An aspartate just past a short helix stood out in the binding site on this Vibrio DUF3293 domain-containing protein, its carboxylate ringed by hydrogen-bond donors from a nanobody. All structures and binding effects described here were computed, and none was measured.

Target sequence: MKIDAQLWAAYADPYFRFQSPVKCRCFAIITAWNPASVWRSNEENNRNNRQLRQDIDHNYYVDVLVGDEIFSWAEESFAVEVSLQKAVELGRKFGQNAVYYAESEELFLVSCDENETKLALGKWQLRCR

Starting nanobody: QVQLQESGGGLVQAGGSLRLSCTTSGFDIRTYLLSWFRQAPGEEREFVGAINGSSGSTYYADSVKGRFTISRDNAKNTFYLQMNSLKTEDTAVYYCAAYPNGPAYDEEKSYWGQGTQVTVSS

Predicted structure:
Amino acid sequence: MKIDAQLWAAYADPYFRFQSPVKCRCFAIITAWNPASVWRSNEENNRNNRQLRQDIDHNYYVDVLVGDEIFSWAEESFAVEVSLQKAVELGRKFGQNAVYYAESEELFLVSCDENETKLALGKWQLRCR
Amino acid sequence: QVQLQESGGGLVQAGGSLRLSCTTSGFDIRTYLLSWFRQAPGEEREFVGAINGSSGSTYYADSVKGRFTISRDNAKNTFYLQMNSLKTEDTAVYYCAAYPNGPAYDEEKSYWGQGTQVTVSS
Repeated sequence: MKIDAQLWAAYADPYFRFQSPVKCRCFAIITAWNPASVWRSNEENNRNNRQLRQDIDHNYYVDVLVGDEIFSWAEESFAVEVSLQKAVELGRKFGQNAVYYAESEELFLVSCDENETKLALGKWQLRCR
Repeated sequence: QVQLQESGGGLVQAGGSLRLSCTTSGFDIRTYLLSWFRQAPGEEREFVGAINGSSGSTYYADSVKGRFTISRDNAKNTFYLQMNSLKTEDTAVYYCAAYPNGPAYDEEKSYWGQGTQVTVSS
């Protein structure tokens, strides 16, 4: 499935509010909200994220809010210490078009389709608000 | 009433430059992703690039990266496509579009201009 170019462009400009400091060098940012890039109710989104949390419960993770710069929209997400391969697998399981991955300071947008297109977004710390 | 209107299209020699403008009304461009698309005869509409109305961050298709630049003027409710180093394959009708920022698509809230012709001669 090919990601809509306008959605991809929006994904390429994320901002973060971490609930606590991230204490690992490499981590994914993953949500189970709005699968298939379709708006869902809060109840459905919360159920989906409870399932995702169960899947990562044995990993180190912190809660993070992902949105636009002024947080006019936002998705409740997890910054989780897993490999990129596992992150993509989780993204696919929960119907996500893409996930974020931090390799030390560098942030990447990674598509969950078969191509696994990886776009560099610069330093993730600069996107914290 | 939402409106988008392109201007600045025309005939230009290969290697030349052209600037398109998209004047908008009826919405706050700061909460929208503002995009340029193009369509050549017999082809599907192709994404050219976008600017986030709030942050000003830009994203470009590989085919135009380094040659095209998108900017905006929030005070004038206008955004622009500066096209440099034009090639004959850039010949197309260019459309501006506005799409609400967000992680999910809502086609009912996507707005389009009428298009402006750009012709690049060799």

Numbering runs sequentially along each chain, without an antibody scheme. In the starting model, the binder's CDR2 loop held that aspartate, D13, while CDR1 and framework residues lay against the target helix spanning A5 to A10. CDR3 reached the target loops bearing W39 and W73. Each trial was compared with its parent, the best design up to that point, and every substitution was in the binder.

## Trial 1: N52S+Y99R+N101P

Binder N52 hydrogen-bonded to target D13, Y99 rested on target Q6 and L7, and N101 grazed target A10, D68 and W73. Predicted binding was greatly reduced. The nanobody docked differently, with S52 bonding to target E76, R99 to the backbone of target S72, and P101 meeting target W33 and W39. Proline restricts the backbone and may have reshaped CDR3, although its effect was not isolated.

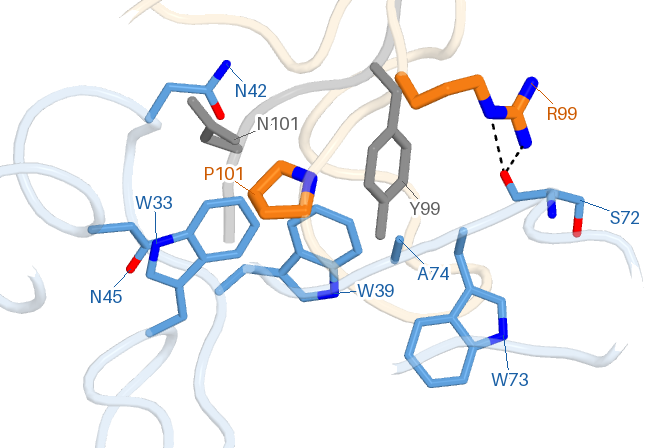
N101P and Y99R near target W33, W39 and S72, with the old binder laid onto the new pose (old side chains gray, new ones orange, target residues blue). Only one of the repeated predictions is pictured each time, with dashes for its possible hydrogen bonds; only those that persist from model to model count as bonds in the text.

## Trial 2: N52S+A104S

In the parent, N52 bonded to target D13 and A104 sat against target S37, V38 and W39. The variant scored far below it. No reliable binding arrangement emerged, so contacts could not explain why such modest changes cost so much.

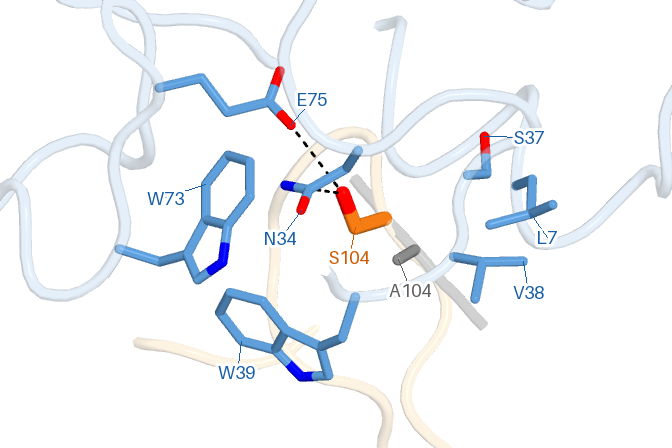
A104S with target S37, V38 and W39.

## Trial 3: Y99R+A104S

Both substitutions fell in CDR3, where Y99 touched target Q6 and L7, and A104 touched target S37 through W39. The pair was predicted to improve binding and was carried forward.

R99 stayed against target Q6, and S104 kept the alanine's neighbors. Binder P103 gained a backbone hydrogen bond to target S37, and binder S55 reached target Y15, suggesting better-seated loops. Each substitution had already appeared in a much poorer variant, so its companions evidently mattered.

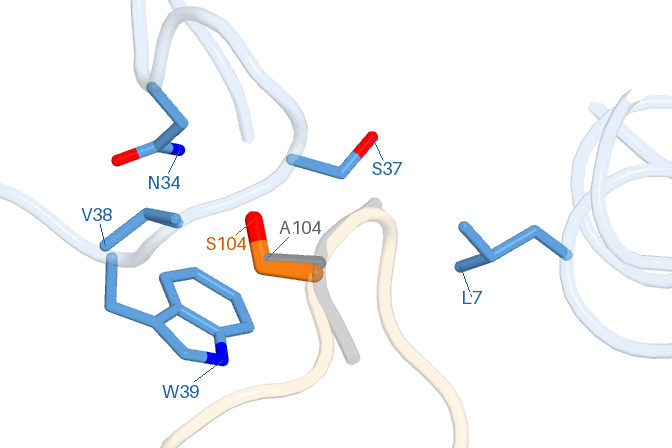
A104S beside target N34, S37, V38 and W39.

## Trial 4: N52R+S104Y

Large side chains replaced N52, a partner of target D13, and S104, which lay along target S37 through W39. Predicted binding fell sharply, and the complex could not be modelled with confidence. Crowding at either position was a plausible cause.

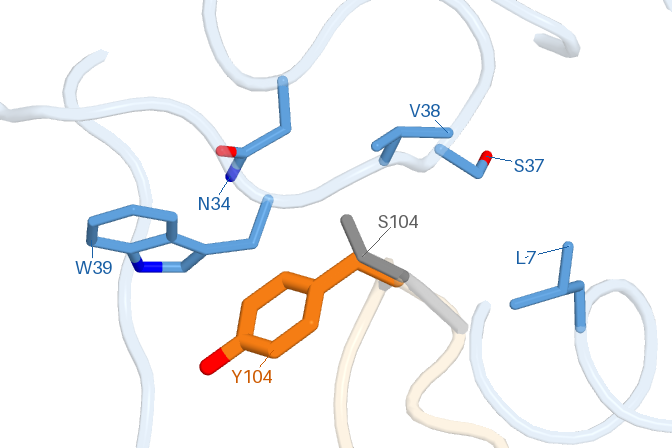
S104Y with target S37, V38 and W39.

## Trial 5: S35R+S57G

Binder S35 only brushed target Q6, whereas S57 lay against target D13 and hydrogen-bonded to it. This variant scored far below the parent and had no dependable placement. Glycine removed a hydroxyl that had served the aspartate, and arginine may not have fitted beside the helix.

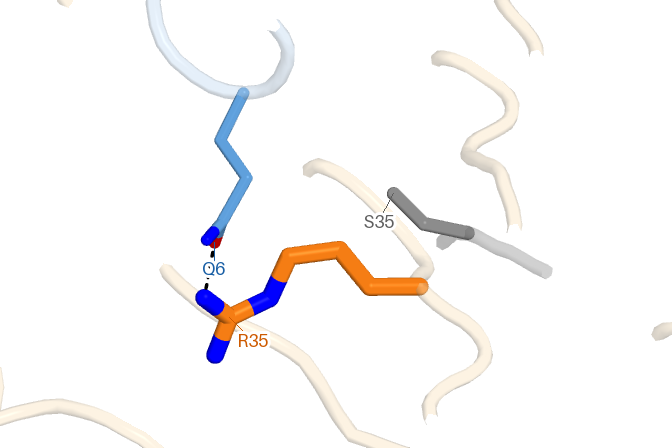
S35R with target Q6.

## Trial 6: A50G+P103L

A50 made slight contact with target A9. P103 nestled against target W39, W73 and E75, its backbone bonding to target Y11 and S37. The substitutions were predicted to impair binding severely, leaving the docking uncertain. Losing the proline ring may have loosened a well-fitted turn, though glycine could also have unsettled CDR2.

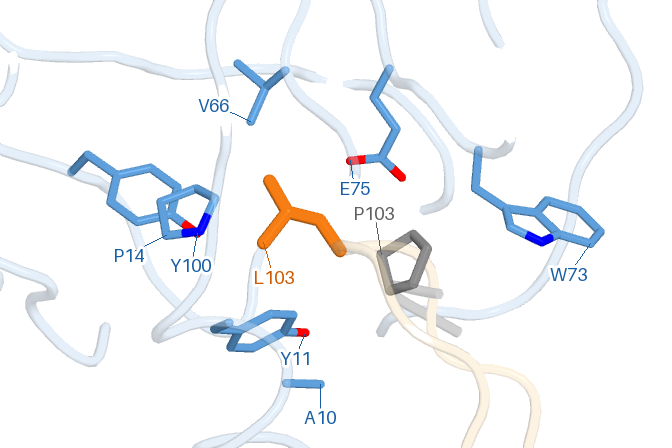
P103L with target Y11, W73 and E75.

## Trial 7: E108F+S110R

Neither E108 nor S110 touched the target consistently. Predicted binding was reduced, even though R110 formed a salt bridge with target D4 and a hydrogen bond with target Q6. F108 found no steady partner. Meanwhile, binder L33 lost target A9, and P103 lost target Y11 and W39. The new polar contacts may have come at the expense of a better fit elsewhere.

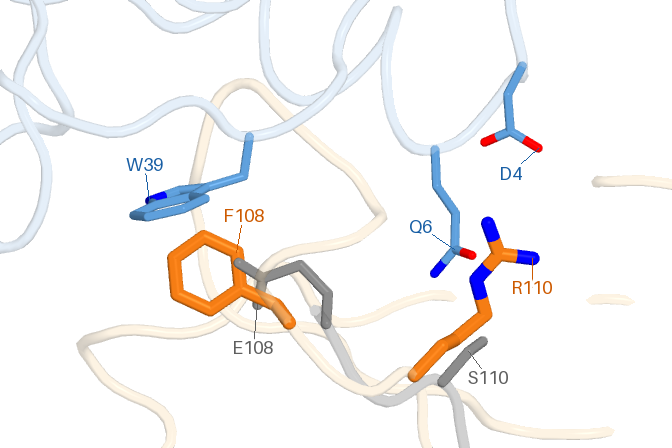
S110R and E108F with target D4, Q6 and W39.

## Trial 8: G102H+E107Y

G102 skimmed target L7, A10, W39 and W73, while E107 had no lasting contact. Predicted binding was essentially unchanged, and the parent was kept.

H102 leaned on target W73, to which binder N101 now hydrogen-bonded, and Y107 remained unengaged. However, P103 gave up its backbone bonds to target Y11 and S37 and its contact with target W39. Gains and losses seemed to cancel.

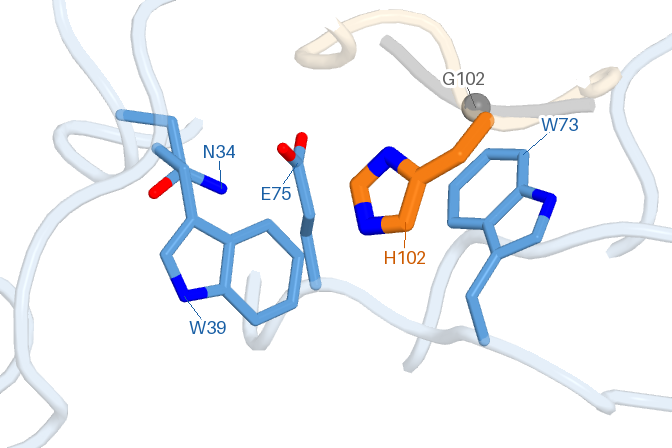
G102H near target W39 and W73.

## Trial 9: N52S+N101Q

N52 still bonded to target D13, and N101 lightly touched target D68 and W73. The variant scored above the parent and replaced it.

S52 preserved the bond to target D13, while Q101 bonded to the backbone of target A10. Binder L33 gained contact with target A10, and R99 with target L7, although P103 lost its backbone bonds to target Y11 and S37. Glutamine's extra methylene may have supplied useful reach, but the serine could have contributed too.

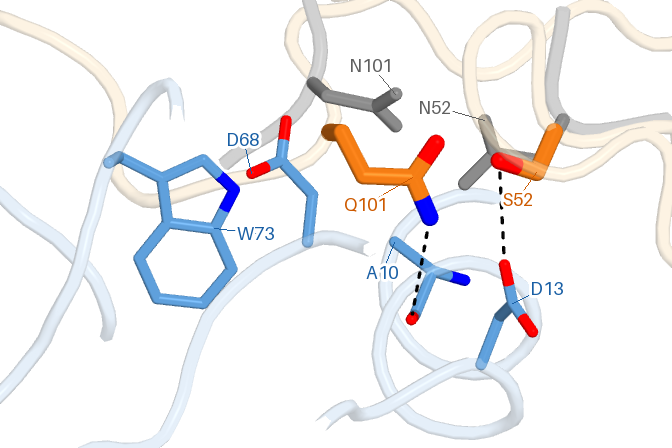
N101Q and N52S with target A10 and D13.

## Trial 10: D28T+L33I+E107D

Of these residues, only L33 had steady contacts, with target Q6, A9 and A10. Predicted binding was improved, and all three substitutions entered the parent.

I33 kept target A9 and A10, while T28 and D107 made no regular contact. Binder R30 now met target I70, and Q101 bonded to the backbone of target D13. Isoleucine's branching may have adjusted the fit on the helix, though indirect effects of the other changes could not be excluded.

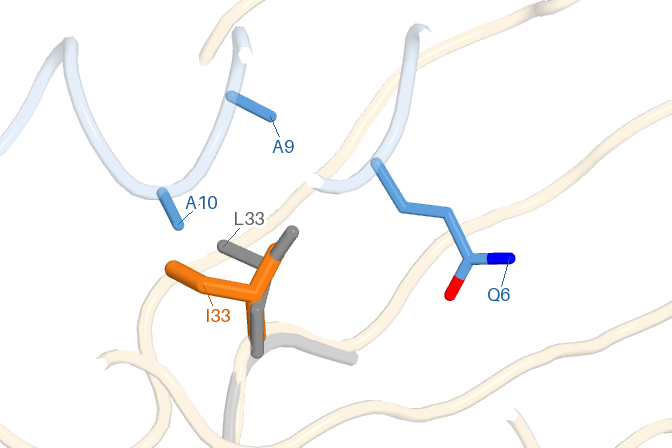
L33I beside target Q6, A9 and A10.

## Trial 11: S55H+A98Q

S55 hydrogen-bonded to target D13 and Y15 and touched target E69, while A98 scarcely reached target Q6. Predicted binding dropped steeply, with no trustworthy model of the complex. A histidine ring probably could not reproduce serine's close bonding geometry, and glutamine may have crowded the base of CDR3.

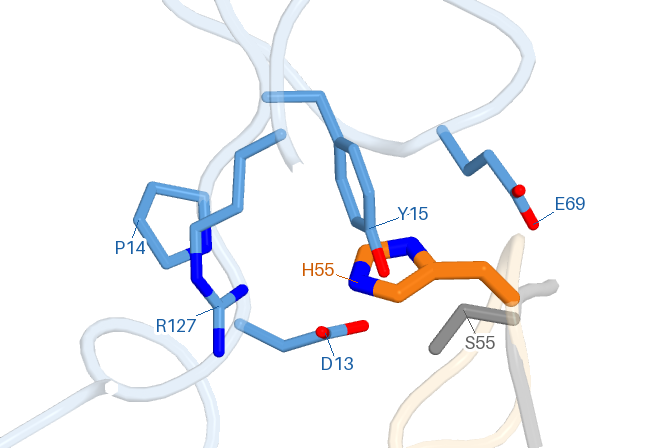
S55H near target D13, Y15 and E69, with the variant laid onto the earlier design's pose.

## Trial 12: I33L+R99H

Both residues lay on the target helix, I33 over its A9 and A10, and R99 over its Q6 and L7. The variant scored far below the parent.

L33 kept the same partners, but H99 hardly reached target Q6, and the nanobody shifted. Binder Y105 moved onto the helix, while Q101 lost its contacts with target A10 and D13. Histidine may have lacked the reach of arginine or tyrosine.

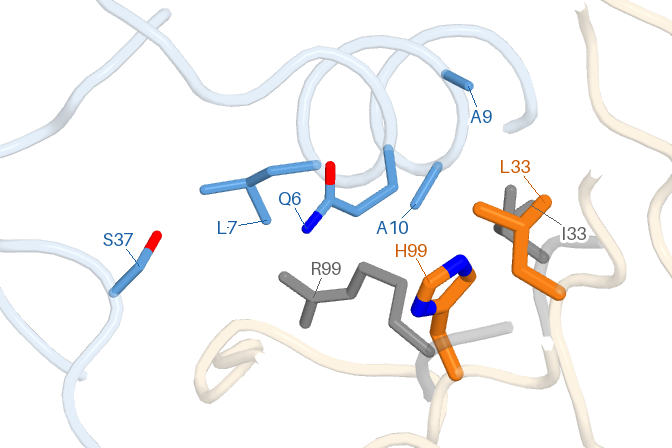
I33L and R99H with target Q6, L7, A9 and A10.

## Trial 13: G102W+S104E

G102 just grazed target W73, and S104 formed backbone-to-backbone hydrogen bonds with target S37 and W39. The pair was predicted to impair binding greatly.

W102 lay against target G67, D68 and W73, but E104 retained only a faint touch on target W39. Binder R30, S55 and Q101 also lost contacts. Added bulk or charge probably displaced CDR3, showing how side-chain changes can cost backbone bonds.

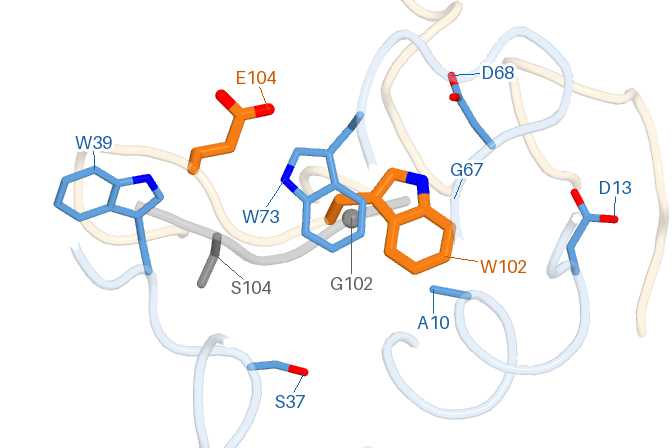
G102W and S104E with target S37, W39, D68 and W73.

## Trial 14: I33V+R99Y

In the parent, I33 covered target A9 and A10, and R99 covered target Q6 and L7. Predicted binding was much reduced. Both new residues kept those partners, and only the contact between binder P103 and target S37 disappeared, which did little to explain so large a drop. Valine's smaller volume or the lost positive charge may have mattered.

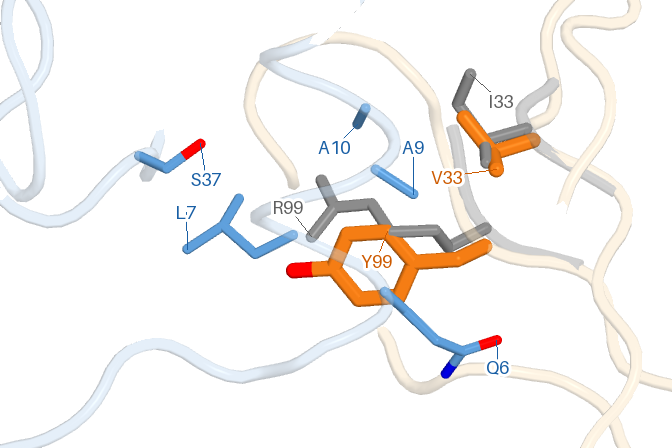
R99Y and I33V with target Q6, L7, A9 and A10.

## Trial 15: S52Y+S110D

S52 hydrogen-bonded to target D13, and S110 by now bonded to target Q6. The variant scored below the parent.

D110 kept that bond, but Y52 bonded to the backbone of target A9 and merely touched target D13. Binder S57 also lost its bond to the aspartate, and Q101 lost contact with target A10. A thinner network around the carboxylate was a likely cause, though the added negative charge was not tested separately.

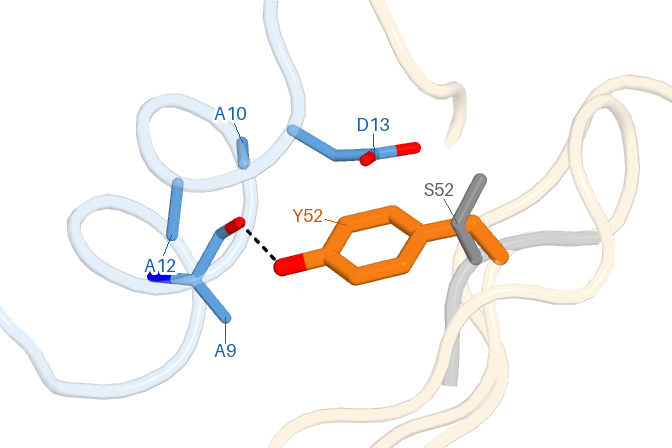
S52Y near target A9 and D13.

## The resulting design

The best design came from trial 10 and scored far above the start, with a confidently predicted interface. It carried D28T+L33I+N52S+Y99R+N101Q+A104S+E107D.

Final sequence: QVQLQESGGGLVQAGGSLRLSCTTSGFTIRTYILSWFRQAPGEEREFVGAISGSSGSTYYADSVKGRFTISRDNAKNTFYLQMNSLKTEDTAVYYCAARPQGPSYDDEKSYWGQGTQVTVSS

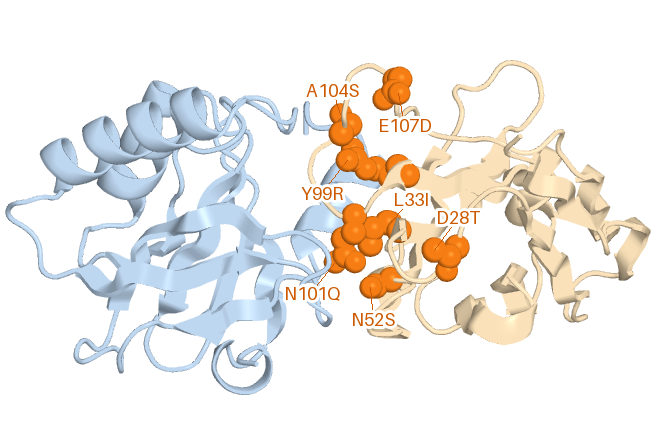
The final complex, with the target pale blue, the binder pale orange and side chains differing from the start as orange spheres.

## What the predictions favored

Because substitutions always came in groups, the preferences at single positions remained inferences. Around target D13, the predictions favored small hydrogen-bond donors, with serines at binder positions 52, 55 and 57. Asparagine also served at 52.

Along the target helix, they favored isoleucine at binder position 33 over target A9 and A10, a long arginine at 99 across target Q6 and L7, and glutamine at 101 reaching the target backbone. The binder's aromatic F37, F47 and Y59 supported this face but were never varied.

Beside target S37 and W39, the favored shape was a compact binder turn of G102, P103 and S104, bonding through its backbone. Histidine at 102 was tolerated, without evident gain.

Changes to avoid, judging by the poorer variants, included bulky residues at binder positions 35, 52, 55 and 104, proline at 101, and loss of S57, P103 or, in the final setting, R99. A new salt bridge or aromatic contact did not improve predicted binding when the existing fit was disturbed along with it.